The target is a type II toxin-antitoxin system HicB family antitoxin from Chloroflexota, possibly a single domain of it: MTRYRLPIEIQFLEEGYYLATSPALPGFLVQAETVEEVLRLAPGVAQRLIEAMREKGVPLPQALQSIEPPFHAELLVPV

The starting binder is an antibody Fv: VH: QVQLVESGPGRVKPSQTLSLTCTVSGDSVSNNEYSWNWIRQPAGKELEWIGRIFPTGTTKYNPSLKSRVTISVDRSKNEFSLTLNSVTAADTAVYFCGRHAVRSRETYWGQGTLVTVSS VL: AIQMTQSPSTLSASVGDRVTITCRASQDVKKLLAWYQQKPGKAPKLLIYDASKLHSGVPTRFSGSGSGTEFTLTISSLQPDDFASYYCQQSRGVWTFGRGTKVEIK

Here is the predicted structure of the unmutated complex.
């Protein structure tokens, strides 16, 4: 199984919804009413986009880096 | 070149339901870069946002109308619709549909359709 | 809901004049502010989005500025086609519009 590092930016800009985008994957876009829902949806949306690009023979962006262990992650912790 | 065309009856009787459809060409209602909006303007009055729907089906409505409003999409017809229940003369307005870009925040408007609420 | 207070309500001007229209939001809307032009019987036309970005095809005599709660639309040299009503609109929350400014011939 190949894993990719997907940096995302989540903004609260309009109408009470959050928007996630990624500089490493220009077609990646997730909207939801909460940050938690954005984070829940993001892996599936990214996976489907990457799979569709592969099926169509579209090269993945160079900024989308495949990774191996050890992995590094950051959490958003509400207190 | 996107086109948005509003359609529906020009007259609705008080207490009945107003139903409008926006037909989209040159783009897809399933395109997640956009939200699909309804806005209205009574003669000589301010524009009033009614609400919007994302391609996922998630809606948000103007609180002043929320109890009476439904917005939905029909992906097979490439359309989105407005239903407004229990209309009164105050609901007489030109109704516009709009495509709003979630990243650039630009909105493209249809031509509008007049709906008159009268007996 | 975020109230938009637009001034003036009516503005008389001559071709060539510099026109300034202001819009105040009751809450911080950041730069989520658009300006529209509307002529009678027509749909609004987008002029400015994100407070200051010119929409494609809009003449460069139109400019927008501001952030937070105070915003300005400027027409640097008024042309005959610019006699119309102008509206601000915020999208930080439930969309709300200003009451409009009618720009008419002096």
């Amino acid at each position: 199984m190949t894993r990719y590092r997907l940096p995302i930016e989540i903004q609260f800009l309009e109408e009470g919804y959050y928007l996630a985008t990624s500089p490493a994957l220009p077609g990646f876009l997730v909207q939801a009413e909460t940050v938690e829902e954005v984070l829940r949806l993001a892996p599936g949306v990214a996976q489907r986009l990457i799979e569709a690009m592969r099926e169509k023979g579209v090269p993945l962006p160079q900024a989308l880096q495949s990774i191996e262990p050890p992995f590094h992650a950051e959490l958003l912790v509400p207190v | 070149q996107v086109q948005l065309v509003e359609s529906g009856p020009g007259r609705v009787k008080p207490s009945q339901t107003l139903s409008l459809t926006c037909t989209v060409s040159g783009d897809s209602v399933s395109n997640n870069e956009y939200s699909w909006n309804w806005i209205r303007q009574p003669a000589g009055k301010e524009l009033e946002w009614i609400g919007r729907i994302f391609p996922t089906g998630t809606t948000k409505y103007n609180p002043s109308l929320k109890s009476r409003v439904t917005i939905s999409v029909d992906r097979s017809k490439n359309e989105f619709s407005l239903t407004l229940n229990s209309v009164t003369a105050a609901d007489t307005a030109v109704y516009f549909c709009g495509r709003h870009a979630v990243r650039s925040r630009e909105t493209y408007w249809g031509q509008g359709t007049l709906v008159t609420v009268s007996s | 809901a975020i109230q938009m207070t637009q001034s003036p309500s009516t503005l008389s001007a001559s071709v060539g004049d510099r026109v300034t229209i202001t819009c105040r939001a009751s809450q911080d809307v950041k730069k989520l502010l658009a300006w529209y032009q509307q002529k009678p019987g027509k749909a609004p036309k987008l002029l400015i989005y994100d407070a200051s970005k010119l929409h494609s095809g809009v003449p460069t005599r139109f400019s927008g500025s501001g952030s937070g709660t105070e915003f300005t639309l400027t027409i640097s040299s008024l042309q005959p086609d610019d006699f119309a009503s102008y509206y601000c609109q915020q999208s930080r929350g439930v969309w709300t519009f200003g009451r409009g400014t009618k720009v008419e011939i002096k």

The site spans strands (L13, Y17, L19, Q31, A32), loops (E14, E15, G27, L29, E33) and helices (E37, L41, V45, R48, L49). Target residues have no prefix, while H: and L: mark the binder's heavy and light chains, each numbered sequentially. All structures and binding changes here are computed, not measured.

Problem: What does H:Y34W + H:E106R do to the starting design?

Solution: Predicted affinity is far higher, making this variant the incumbent. H:W34 in CDR-H1 only grazes Q31, and CDR-H3 position 106 has no steady contact before or after. The pose shifts, however: H:T56 meets L41 and H:T58 hydrogen-bonds to E37, while H:R52, H:K60 and H:H100 give up polar links to E14 and E15. The benefit may be indirect, and neither mutation can claim it alone.

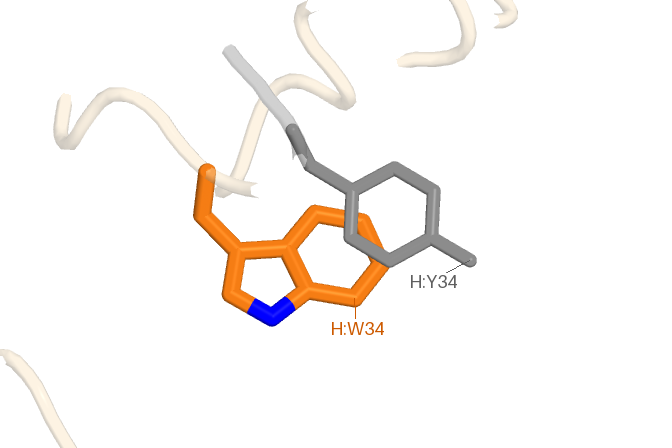
H:Y34W, with the old side chain gray and the new one orange; target residues, blue in close-ups, are too distant to appear here. These views use one predicted model apiece and draw its polar contacts as dashes; the text goes by what most predictions agree on, which may be fewer bonds.

Problem: How does H:T58N fare in CDR-H2?

Solution: It scores below the incumbent. Threonine packs against E37 and hydrogen-bonds to it, whereas asparagine only brushes A32, E33 and E37. Though still polar, it apparently fits less well in this setting.

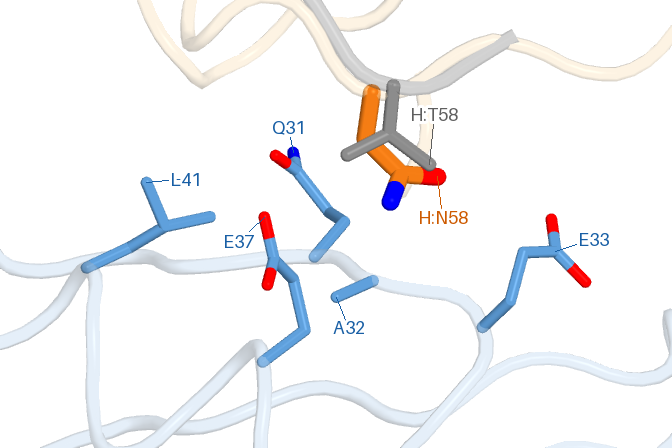
H:T58N beside Q31, A32, E33, E37 and L41.

Problem: What comes of L:G93L in CDR-L3?

Solution: Predicted affinity is about level, so the incumbent stays. Leucine adds packing on G16 and keeps the backbone hydrogen bond to E15, which needs no particular side chain.

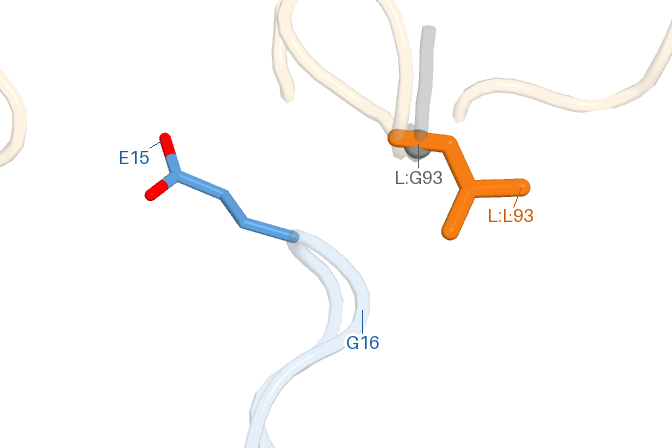
L:G93L beside E15 and G16.

Problem: What is the effect of H:N32V + H:V102N?

Solution: The variant is a far poorer predicted binder, with no reliable pose. In the incumbent, H:N32 hydrogen-bonds to the L29 backbone and H:V102 rests against Q31. Swapping their polar and nonpolar characters could disturb either contact.

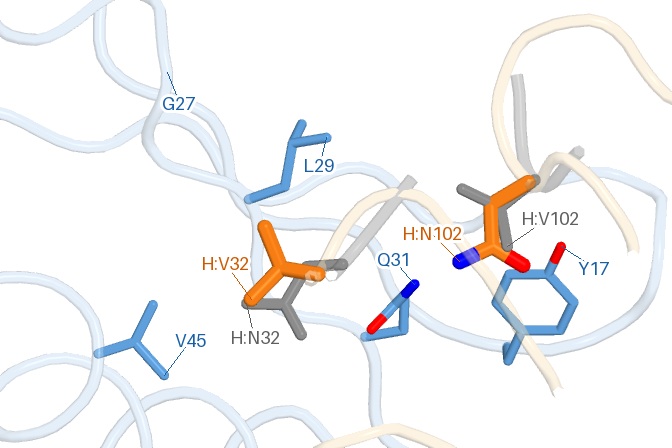
H:N32V + H:V102N laid onto the earlier pose, near Y17, L29 and Q31.

Problem: Where does H:W34V + H:R105S lead?

Solution: The modelled interaction gets much weaker. Valine loses the tryptophan's faint touch on Q31, and serine loses the arginine's packing on E15. Nearby, H:R103 leaves L29. Shrinking both side chains may remove support for the heavy-chain loops.

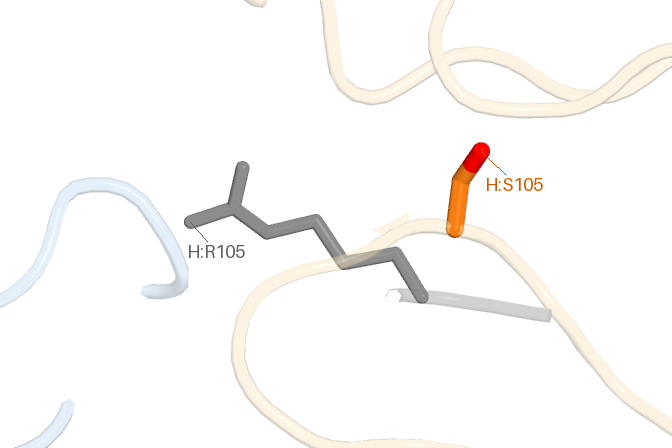
H:R105S, with the old binder laid onto the new pose and no target residue close enough to draw.

Problem: How does H:N32D + H:E33P + L:S91A compare?

Solution: It scores far below the incumbent, and the model cannot place it with confidence. H:N32 and H:E33 normally lie against L29, while L:S91 hydrogen-bonds to E15. Aspartate lacks asparagine's side-chain donor, proline constrains the loop and alanine has no hydroxyl, so any of them could be responsible.

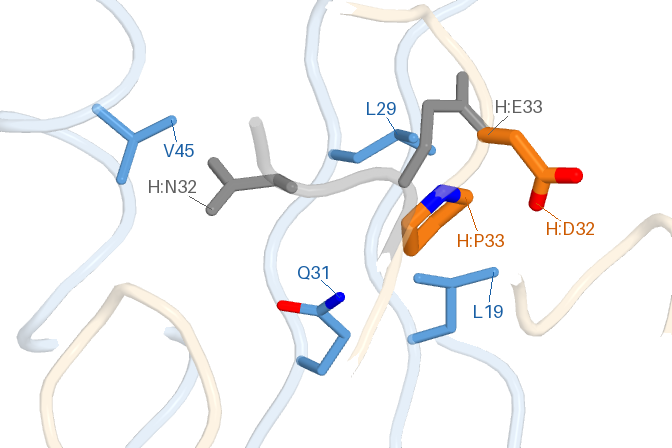
H:N32D + H:E33P laid onto the earlier pose, near L19, L29, Q31 and V45.

Problem: What happens with H:N32R + H:F54R + H:R105D?

Solution: Predicted affinity is far lower, again without a trustworthy pose. Arginines replace residues that pack on L29, Y17 and Q31, and aspartate replaces a positive neighbor of E15. Buried charge and repulsion are both plausible costs.

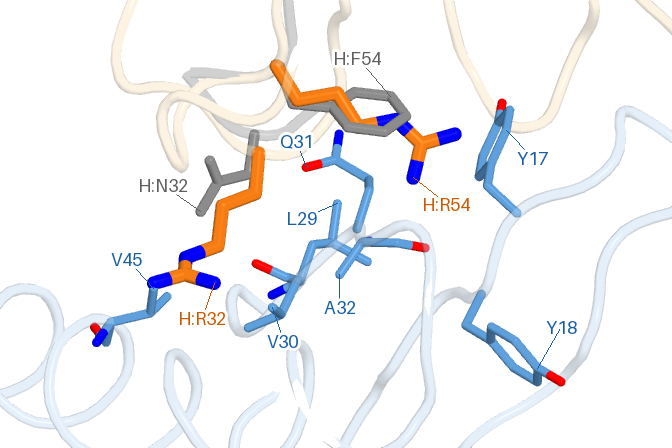
H:N32R + H:F54R laid onto the earlier pose, near Y17, L29 and Q31.

Problem: What does L:L32F do in CDR-L1?

Solution: It underperforms badly in silico. Leucine packs on E14 and E15, whereas phenylalanine sits against L13 and E14. The pose shifts, restoring polar contacts of the starting design but losing H:T56's packing on L41 and H:T58's bond to E37. The larger ring seems to displace the binder from its favored position.

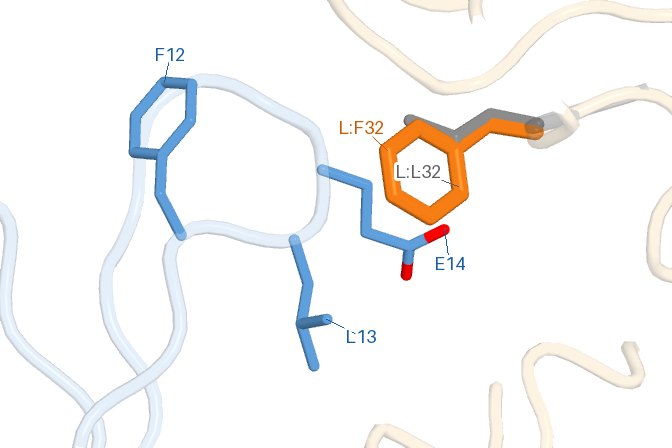
L:L32F near F12, L13 and E14, with the old binder laid onto the new pose.

Problem: How does H:E33D + H:R103L score?

Solution: It falls below the incumbent. H:E33 packs on L29, and H:R103 on L19 and L29, but their shorter replacements hardly reach these leucines. H:N32 also loses its bond to the L29 backbone, suggesting a looser hold on this patch.

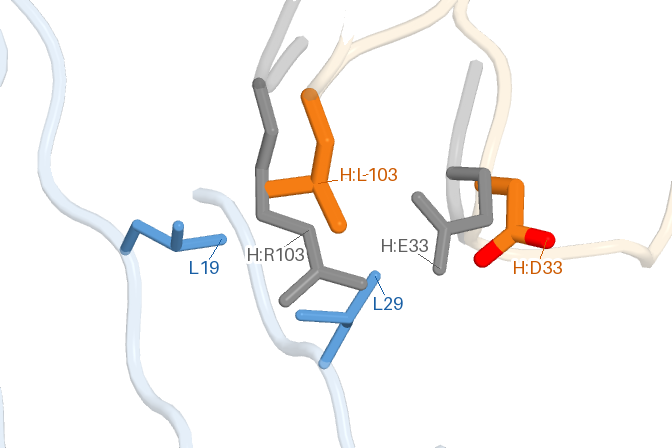
H:E33D + H:R103L beside L19 and L29.

Problem: What about H:N32V alone?

Solution: The modelled interaction gets much weaker. Valine keeps the packing on L29 and the backbone bond to Q31, but its side chain cannot hydrogen-bond to the L29 backbone. That loss may contribute, as may valine's branching close to the main chain.

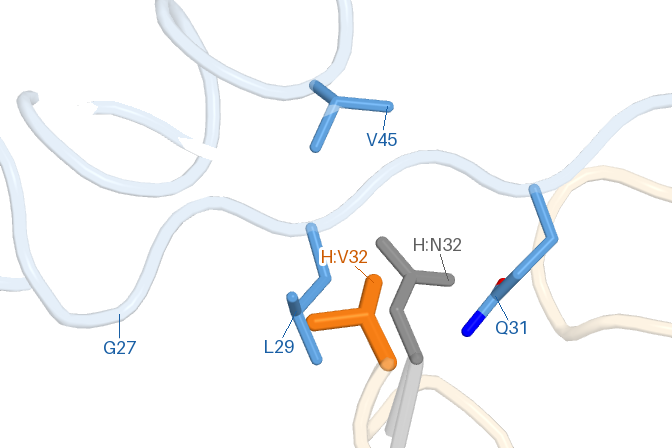
H:N32V beside G27, L29, Q31 and V45.

Problem: What results from H:N32F + H:R105K?

Solution: This is a poorer predicted binder. Phenylalanine reaches past L29 to V45, R48 and L49, and lysine gains a salt bridge with E15. However, the bond to the L29 backbone disappears, and H:R75 comes near the like-charged R48. The extra contacts apparently do not cover the costs.

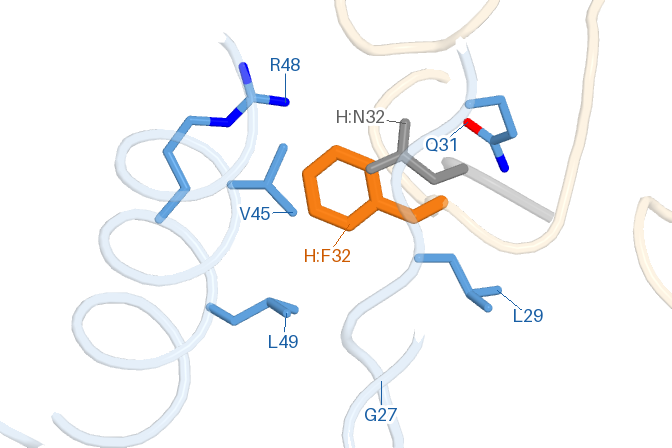
H:N32F beside L29, Q31, V45, R48 and L49.

Problem: How does H:F54W + H:T58N + H:R103L perform?

Solution: It scores above the incumbent and replaces it. Tryptophan keeps the aromatic packing on Y17 and Q31 and adds a hydrogen bond to Q31, something phenylalanine's ring cannot offer. H:N58 trades E37 for the Q31 backbone, H:L103 keeps L29 but not L19, and H:K60 takes over from H:R52 in pairing with E33. H:N32's bond to L29 is lost, so it is evidently not essential. Since H:T58N and H:R103L appeared in weaker variants, tryptophan is a tempting explanation, but it is never tested alone.

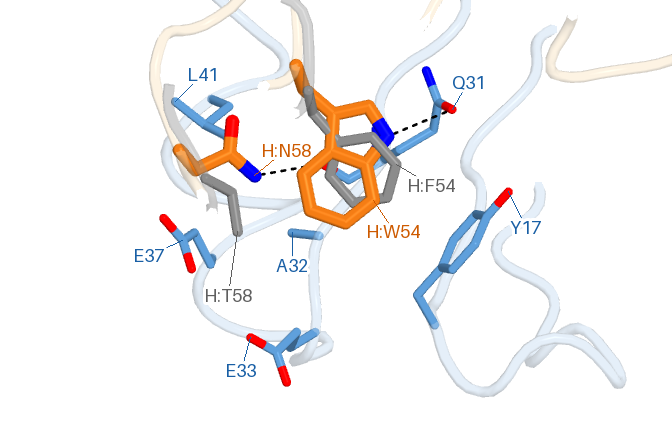
H:F54W + H:T58N beside Y17, Q31, A32, E33, E37 and L41.

Problem: What does H:T56I + H:L103Y + L:R92F bring?

Solution: Predicted affinity is far lower, and no dependable pose emerges. The variant enlarges the residues touching L41 and L29 and removes a positive charge near E14 and E15. Crowding or lost attraction could be involved.

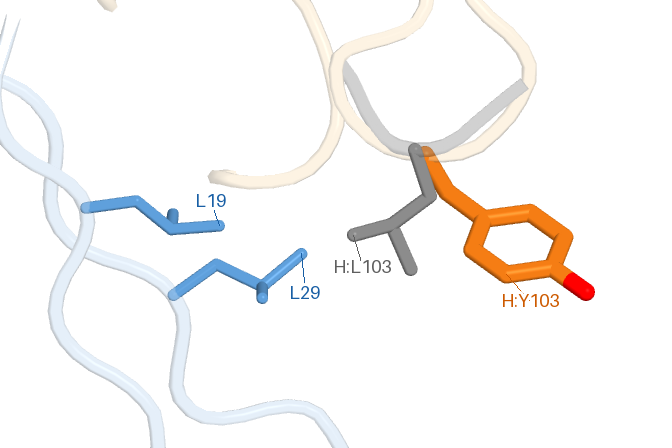
H:L103Y laid onto the earlier pose, near L19 and L29.

Problem: And H:T56N + L:R92K?

Solution: It scores far below the incumbent, with its placement uncertain. Lysine preserves the charge of an arginine that only skims E14 and E15, while asparagine removes threonine's methyl group beside L41. That hints at position 56, though the pair does not isolate it.

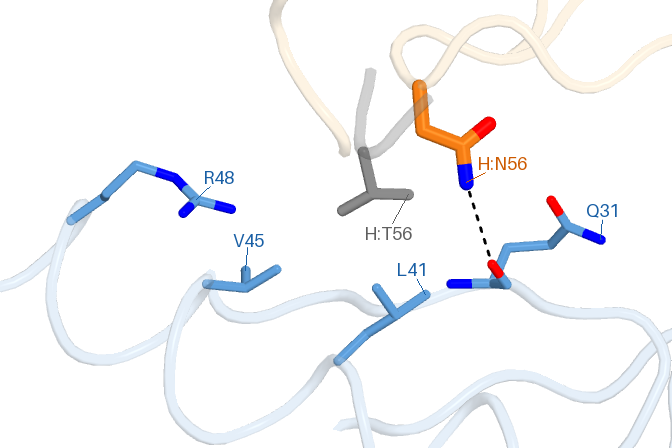
H:T56N near Q31, L41, V45 and R48.

Problem: What follows from H:N32L + H:K60R + H:R105S?

Solution: The variant is a much poorer predicted binder. H:R60 preserves the salt bridge with E33. H:L32 gains V45 but loses the backbone bond to Q31, and H:S105 gives up the salt bridge with E15. Those losses are the likelier causes.

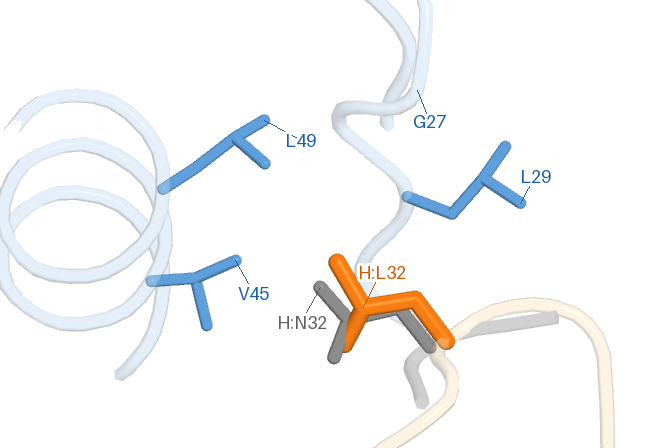
H:N32L beside G27, L29, V45 and L49.

Problem: What is the effect of L:V94T?

Solution: It scores about the same, and the incumbent stands. Neither of these similarly shaped CDR-L3 side chains makes steady contact with the target.

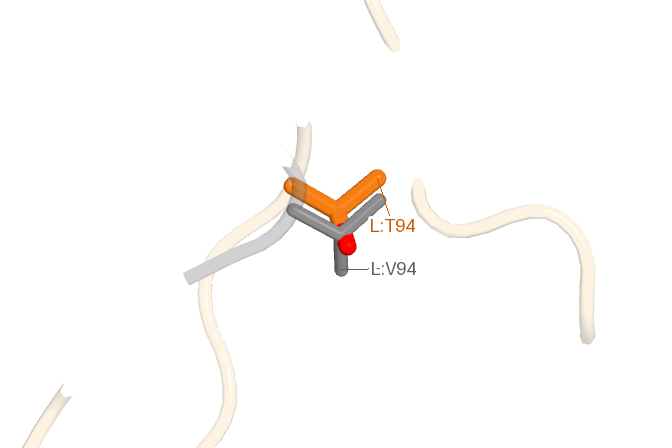
L:V94T, with no target residue close enough to draw.

Problem: What does H:A101S do in CDR-H3?

Solution: It outperforms the incumbent in silico and is kept. Neither residue touches the target steadily, so the contacts do not explain the gain. The hydroxyl might help shape the loop.

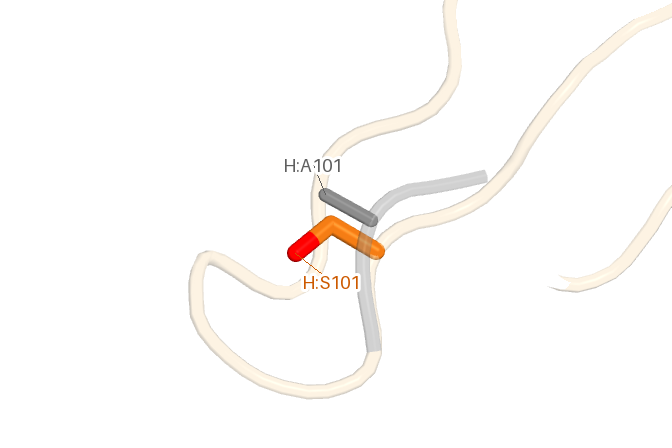
H:A101S, with no target residue close enough to draw.

The best design carries H:Y34W + H:F54W + H:T58N + H:A101S + H:R103L + H:E106R. It has a confidently modelled interface and far higher predicted affinity than the start.

Its sequence is: VH: QVQLVESGPGRVKPSQTLSLTCTVSGDSVSNNEWSWNWIRQPAGKELEWIGRIWPTGNTKYNPSLKSRVTISVDRSKNEFSLTLNSVTAADTAVYFCGRHSVLSRRTYWGQGTLVTVSS VL: AIQMTQSPSTLSASVGDRVTITCRASQDVKKLLAWYQQKPGKAPKLLIYDASKLHSGVPTRFSGSGSGTEFTLTISSLQPDDFASYYCQQSRGVWTFGRGTKVEIK

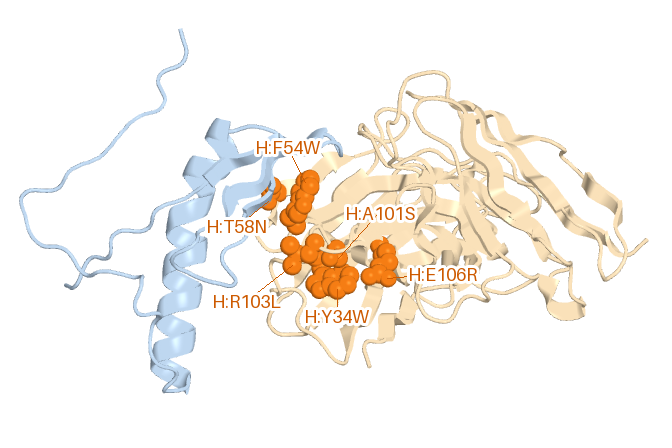
The final complex, with the target pale blue, the binder pale orange and the changed side chains as orange spheres.

What does this target want? Around Y17 and Q31, the predictions favor an aromatic that can hydrogen-bond (H:W54), flanked by nonpolar H:V102 and polar H:N58. They favor asparagine at H:32, with H:L103 sharing L29, and a compact threonine at H:56 against L41. The acidic residues suit positive partners, H:K60 for E33 and H:R105 for E14 or E15. H:H100 and the L:G93 backbone hydrogen-bond to E15, and L:L32 packs alongside. H:W34, H:S101 and H:R106 are worth keeping despite little or no direct contact.

The predictions argue most directly against valine at H:32 and phenylalanine at L:32. Every other replacement of H:N32, every change to H:T56 and every removal of the positive charge at H:105 also scores lower, though always alongside other mutations.